Minibinder substitutions against an ArsR family regulator

The target is an ArsR family transcriptional regulator from Micrococcales.

Target sequence: MPATDELSRVFSALADPTRRDILTRLSHGPISVGELAAPYPISRPAVSQHLGVLESAGLVERTVDAQWRQCSIREEGLDDASAWIAERKAEWNERFDLLEERIREKRRQGATP

Starting binder, the first template: MSEHKRALWLAILGVPDAQDPVIEFGKRLGMPGSPDDFSAELKALRQPYDDAMAEFERAKRALEAS

Modelled complex:
């Protein structure tokens, strides 16, 4: 599959609603896998698989602690995706601005007898 | 492939695939009609994109602050 670049990994990781919910919970601070699994109807191994996908995409990182394994947001992980979205937003704004100009032109034509 | 990733990201943002509605609006704009009506329609067409971008930026800032 041609979705092997880093940006594609981020978008694929974010396509799953469970993974997005995990990220929202991690935004409040580091959480263990057991604590993450508690509100989901899925097993701890399945939660660990979701975390692996997020880690591979650069969106989470594991905190190394002696007896505790915790996950936290990697703050830089969304930078490339955010830049891509900003470029898309600029493209959309340009297209909408051009349409707005066409409407203004119609107004000028209607104001002229 | 590029289309798959775009569709996926638009779904994540909660934004409909923008290309078809924008293209259809452009076609209608080439026909007779009230500029005030076209302005209102364009504003409505644009609003979900603006809302989704604002929501994404707010969520991004919240993640960075945590």
């Amino acid at each position: 599959m041609p979705a092997t670049d880093e940006l594609s990994r981020v978008f694929s990781a974010l396509a799953d609603p469970t993974r997005r919910d995990i990220l929202t919970r991690l935004s409040h601070g580091p959480i263990s896998v057991g604590e993450l699994a508690a509100p989901y109807p899925i097993s701890r191994p399945a939660v660990s698989q979701h975390l692996g996908v997020l880690e591979s995409a650069g969106l989470v990182e594991r905190t190394v602690d002696a007896q505790w394994r915790q996950c936290s947001i990697r703050e830089e992980g969304l930078d490339d995706a955010s830049a891509w979205i900003a470029e898309r937003k600029a493209e959309w704004n340009e297209r909408f601005d051009l349409l707005e100009e066409r409407i203004r032109e119609k107004r000028r034509q209607g104001a002229t007898p | 492939m590029s289309e798959h990733k775009r569709a996926l990201w638009l779904a994540i943002l909660g934004v409909p695939d923008a290309q078809d509605p924008v293209i259809e609006f452009g076609k209608r704009l080439g026909m007779p009609g009230s500029p005030d009506d076209f302005s209102a329609e364009l504003k409505a067409l644009r609003q979900p994109y603006d809302d989704a971008m604002a929501e994404f930026e707010r969520a991004k800032r919240a993640l960075e602050a945590s």

Every structure and binding outcome here comes from computation rather than experiment.

1. What does K5R/F56G do? The binder's Lys5, in its first helix, has no steady contact, while Phe56, in its second, rests against the target's Ser82 and Ile85. The variant is inferior by the score and cannot be placed confidently on the target. Glycine removes the ring and tends to destabilize helices, a plausible cause, though the substitutions are not separated.

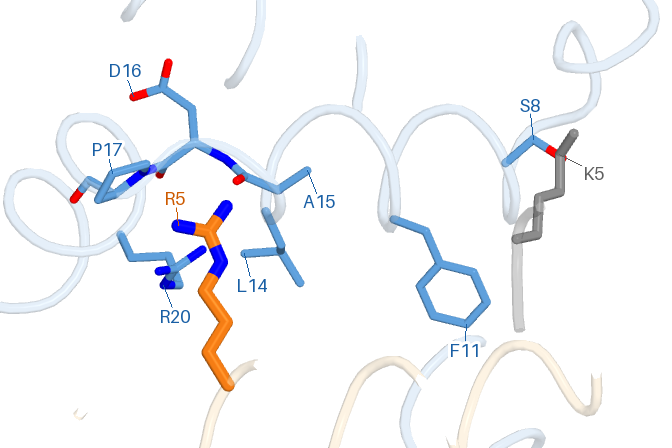
K5R near the target's Phe11, Leu14 and Arg20, with the old side chain gray, the new one orange and target residues blue. In every panel, a dashed line is a polar contact in that particular model; a bond that most other predictions lack is treated as absent in the text.

2. How does P35L/L42F fare? In the binder's second helix, Pro35 lies against the target's Lys106 and Arg107, and Leu42 sits among its Phe96, Leu99, Glu100 and Ile103. Predicted affinity decreases, and no reliable pose emerges. Phenylalanine may crowd the leucine's site, or the helix may lose a good starting residue in proline.

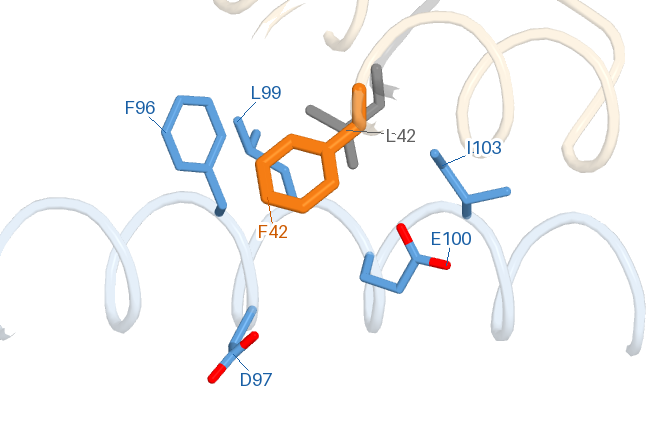
L42F with the target's Phe96, Leu99, Glu100 and Ile103.

3. What follows from R6K/L29F? The binder's Arg6 makes no steady contact. Leu29, ending its first helix, touches the target's Leu99, Arg102, Ile103 and Lys106, with a backbone hydrogen bond to the last. By the score, the result is inferior. Its placement is uncertain, so contacts cannot explain the loss.

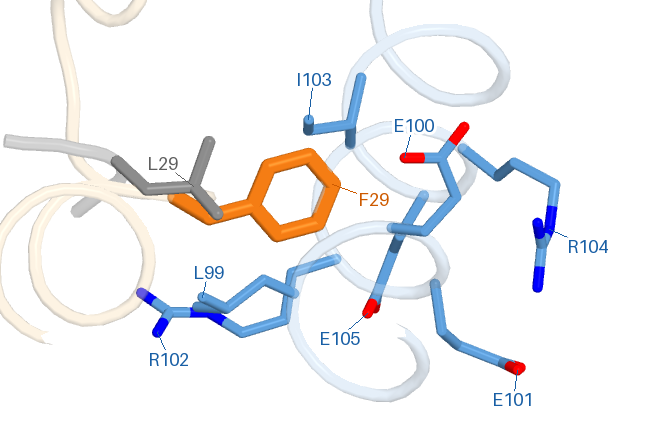
L29F beside the target's Leu99, Arg102 and Ile103.

4. And L8F/L29A? This shrinks the same Leu29 and enlarges the binder's Leu8, which has no regular partner in the target. Predicted affinity decreases, again without a trustworthy pose. The starting interface may simply be easy to upset, and neither substitution can be singled out.

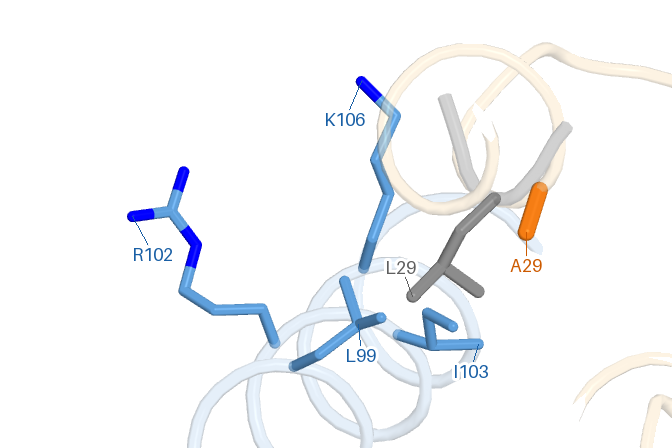
L29A with the target's Leu99, Arg102, Ile103 and Lys106.

5. What comes of R46L/E64Y? In the binder's second helix, Arg46 hydrogen-bonds to the target's Asn93 and leans on Phe96, while Glu64 sits near the like-charged Asp79. The variant is inferior by the score, with its pose unresolved. Leucine cannot make arginine's hydrogen bond, which may outweigh any relief from charge repulsion.

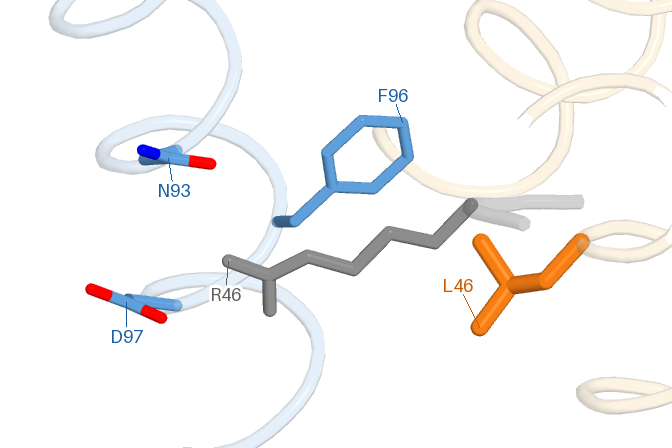
R46L beside the target's Asn93, Phe96 and Asp97.

6. What happens with P16F/D37E? Neither Pro16, in the binder's first helix, nor Asp37, in its second, steadily touches the target. Predicted affinity increases greatly, and this variant becomes the template. The pose shifts: Phe16 settles against the target's Phe11, Leu14 and Arg20, and the binder's Met1 gains the target's Ile73 and Glu75. Glu37 makes no lasting contact, so position 16 is the likelier source. The change there both covers a hydrophobic patch and removes a proline from within a helix.

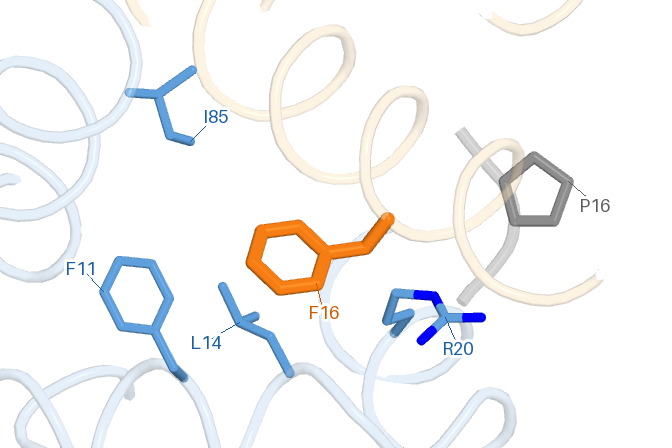
P16F with the target's Phe11, Leu14, Arg20 and Ile85.

7. Where does F25P/E57N lead? Phe25, in the binder's first helix, contacts the target's Leu99 and Ile103, and Glu57, in its second, forms a salt bridge with the target's Lys89. The variant is far inferior by the score. Pro25 keeps only Leu99, Asn57 just grazes Lys89, and the binder's Gly26 loses its backbone hydrogen bond to the target's Arg102. Proline probably distorts the helix, while neutral asparagine gives up the charge pairing.

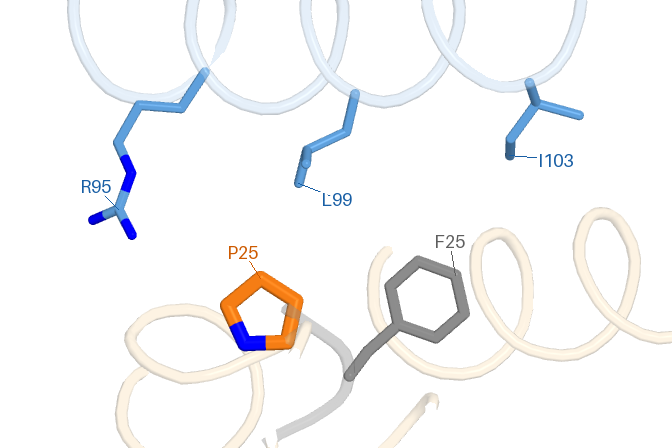
F25P with the target's Arg95, Leu99 and Ile103.

8. What is the effect of L8V/Y49E? The binder's Leu8 only brushes the target's Ser82, and Tyr49, in its second helix, lies against the target's Trp92 and Phe96. Predicted affinity decreases. Val8 reaches the target's Leu78, while Glu49 pairs with Arg95 and keeps Phe96 but leaves Trp92. An exposed salt bridge may be poor compensation for aromatic packing.

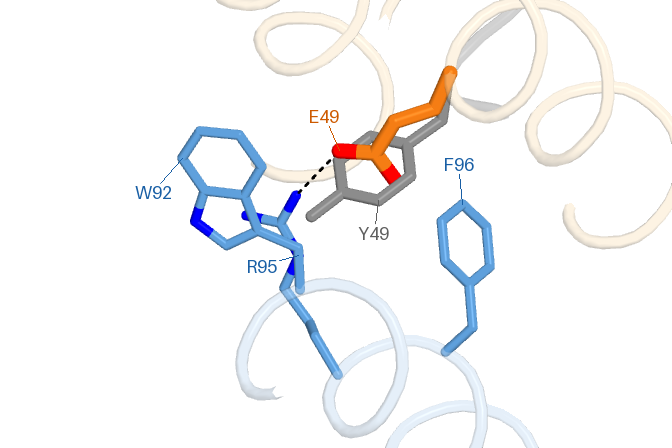
Y49E with the target's Trp92, Arg95 and Phe96.

9. What about L8V/F25Y? The binder's Leu8, at the edge of the target's Ser82, again becomes valine, and Phe25, on the target's Leu99 and Ile103, gains a hydroxyl. Predicted affinity is essentially unchanged, and the template stays. Val8 skims Ser82, and Tyr25 retains Leu99. Tyrosine presumably preserves the helix where proline would not. Since L8V is tolerated here, Y49E is the likelier cause of the previous loss.

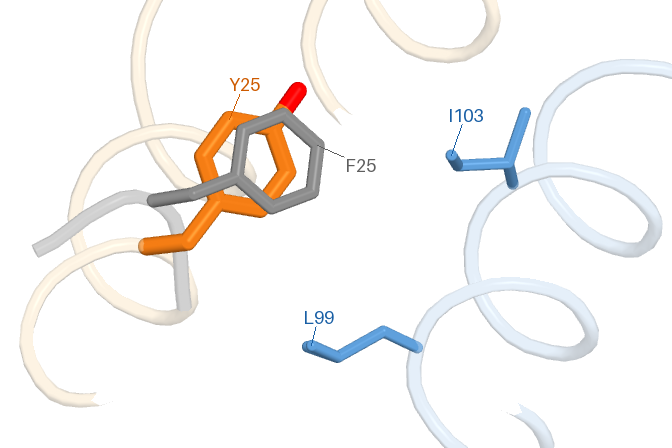
F25Y with the target's Leu99 and Ile103.

10. How does E24A/P48A compare? Glu24, in the binder's first helix, and Pro48, in its second, both lack steady target contacts. This variant is superior by the score and becomes the template. Neither alanine engages the target, but the binder's Arg46 gains salt bridges to the target's Asp97 and Glu100. Alanine favors helices, so replacing proline may steady the stretch carrying Arg46, although E24A could also contribute.

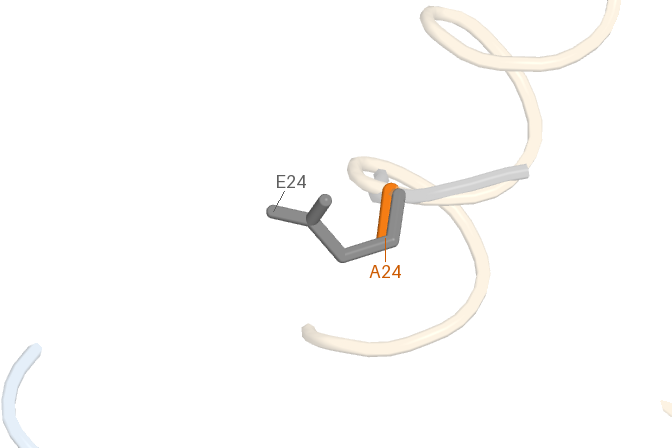
E24A, with no target residue near enough to be drawn.

11. What does F16L/L29E bring? The binder's Phe16 now contacts the target's Phe11, Leu14, Arg20 and Ile85, and Leu29 meets its Arg102, Ile103 and Lys106. The score is about level, so the template is kept. Leu16 holds Leu14 and Arg20, while Glu29 has no stable contact. A smaller hydrophobic residue apparently suffices at 16, and Leu29 seems dispensable in this template, whatever its role at the start.

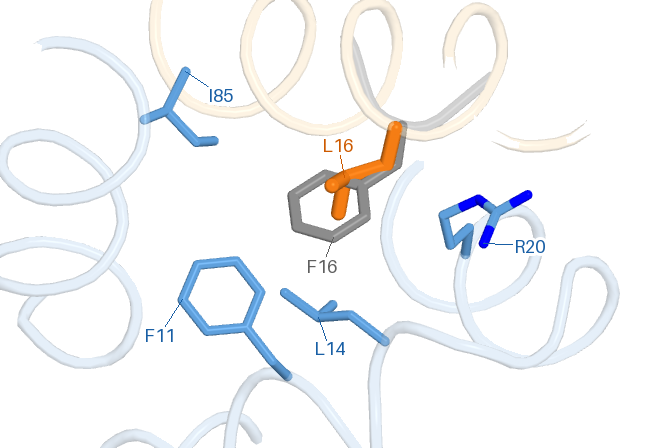
F16L with the target's Phe11, Leu14, Arg20 and Ile85.

12. How does D20F/F56V turn out? Asp20, in the binder's first helix, forms a salt bridge with the target's Arg20, and the binder's Phe56 covers the target's Ser82, Ile85 and Ala86. Predicted affinity decreases. Phe20 finds the target's Phe11, Leu14 and Ala15, but the salt bridge is gone and Val56 loses touch. The new packing seemingly cannot repay those losses.

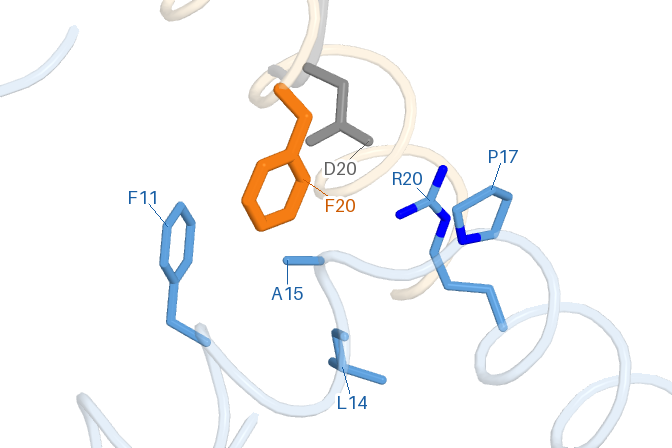
D20F with the target's Phe11, Leu14, Ala15 and Arg20.

13. And D20L/L42V? The binder's Asp20, partner of the target's Arg20, changes along with Leu42, which nestles among the target's Phe96, Leu99, Glu100 and Ile103. By the score, the variant is far inferior. Leu20 touches the target's Phe11 and Ala15 in place of the salt bridge, and Val42 no longer reaches Phe96. Position 42 may need leucine's size and shape, as variants with a larger or smaller residue both lose ground, though each carries another substitution.

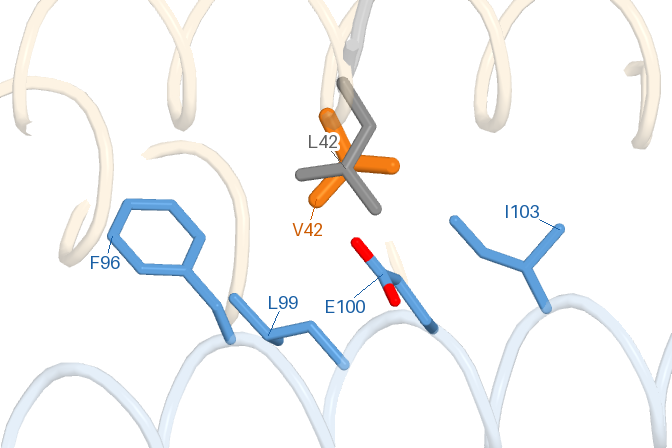
L42V with the target's Phe96, Leu99, Glu100 and Ile103.

14. What results from D17Y/Q19E? In the binder's first helix, Asp17 also pairs with the target's Arg20, and Gln19 hydrogen-bonds to and rests on the target's Trp92. Predicted affinity decreases sharply. Glu19 keeps Trp92 and adds a salt bridge to the target's Arg88, whereas Tyr17 scarcely reaches Phe11. Suspicion falls on D17Y, since every variant that removes an aspartate from beside Arg20 is inferior.

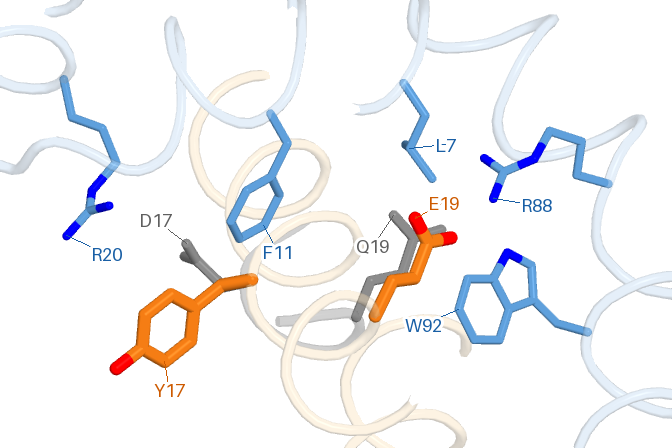
D17Y/Q19E with the target's Phe11, Arg20, Arg88 and Trp92.

15. What does G30Q/F38A change? The binder's Gly30, closing its first helix, is at the fringe of the target's Arg102, and Phe38, in its second, contacts the target's Ile103 and Lys106. Predicted affinity holds roughly steady, and the template remains. Gln30 lightly touches Arg102 and Lys106, and Ala38 still meets Ile103. As with Leu29, bulk at this end of the interface appears optional.

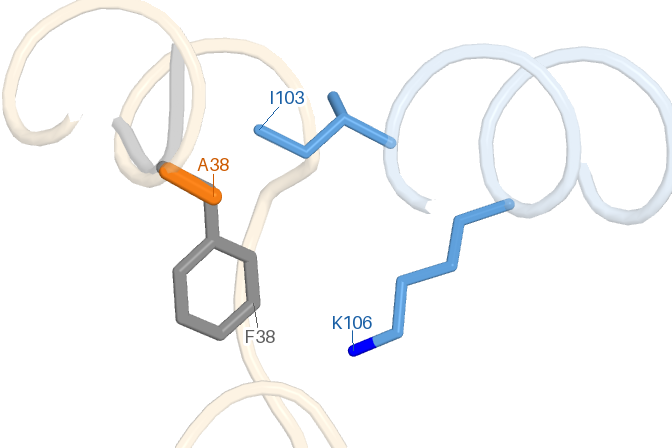
F38A with the target's Ile103 and Lys106.

16. How does M1V/K60P perform? The binder's N-terminal Met1 lies on the target's Ile73 and Glu75 and makes a backbone hydrogen bond to the latter. Lys60, in its second helix, has only glancing contact with the target's Ser82 and Ala86. The variant is far inferior by the score. Neither new residue holds a contact, and the binder's Lys5 and Trp9 lose their hydrogen bonds to the Glu75 backbone. Valine's short reach, a proline kink, or both could be responsible.

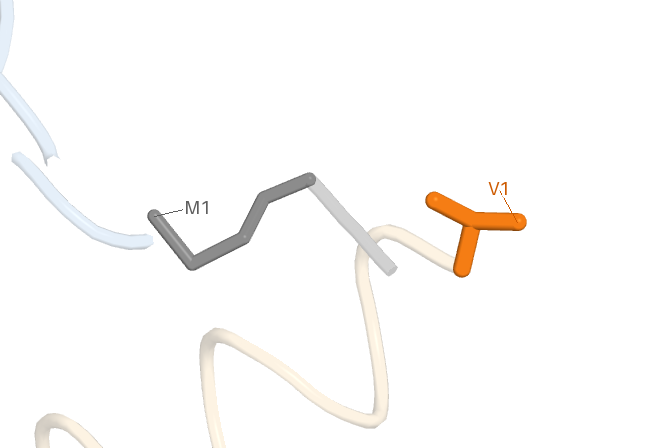
M1V, with no target residue close enough to be shown.

17. What happens with L10H/F16Y? In the binder's first helix, Leu10 rests on the target's Thr24, and Phe16 on its Phe11, Leu14, Arg20 and Ile85. Predicted affinity decreases steeply. Tyr16 keeps the same partners, but His10 leaves Thr24, and the binder's Met1 and Lys5 lose hydrogen bonds to the target's Glu75. Polar histidine may loosen this end of the helix, or tyrosine's hydroxyl may be costly in a hydrophobic patch.

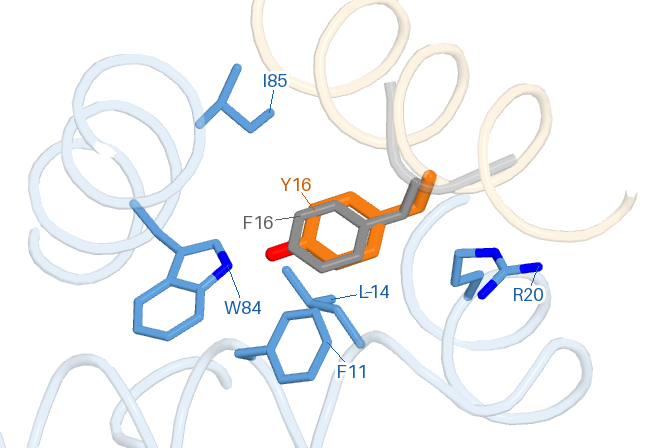
F16Y with the target's Phe11, Leu14, Arg20, Trp84 and Ile85.

The best design is the template from trial 10, carrying P16F/E24A/D37E/P48A. It is far superior to the start by the score, and its interface is confidently predicted.

Final sequence: MSEHKRALWLAILGVFDAQDPVIAFGKRLGMPGSPDEFSAELKALRQAYDDAMAEFERAKRALEAS

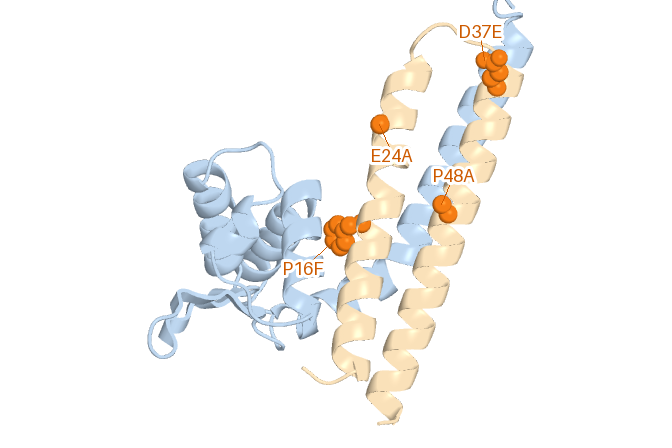
The final complex, with the target pale blue, the binder pale orange and side chains that differ from the start as orange spheres.

What does this target want from a binder? Allowing that substitutions always come in pairs, the predictions favor phenylalanine or leucine at binder position 16, against the target's Leu14 patch, with aspartates at 17 and 20 facing the target's Arg20. They favor keeping Met1 and Leu10 near the target's Ile73 and Thr24, respectively. The binder's Trp9, Ile12 and Leu13 also pack in this region of the model, but are untested.

Along the binder's second helix, the predictions favor leucine at 42 and an aromatic residue at 49 around the target's Phe96, arginine at 46 for its Asp97 and Glu100, a large hydrophobic residue at 56 on its Ile85, and probably glutamate at 57 for its Lys89. Binder positions 8, 29, 30 and 38 look more forgiving in the improved templates, and 25 accepts phenylalanine or tyrosine. The predictions disfavor prolines inside either helix, trading the acidic partners of the target's Arg20 for hydrophobic bulk, and shrinking the side chains that cover its Phe96 and Ile85 from the second helix.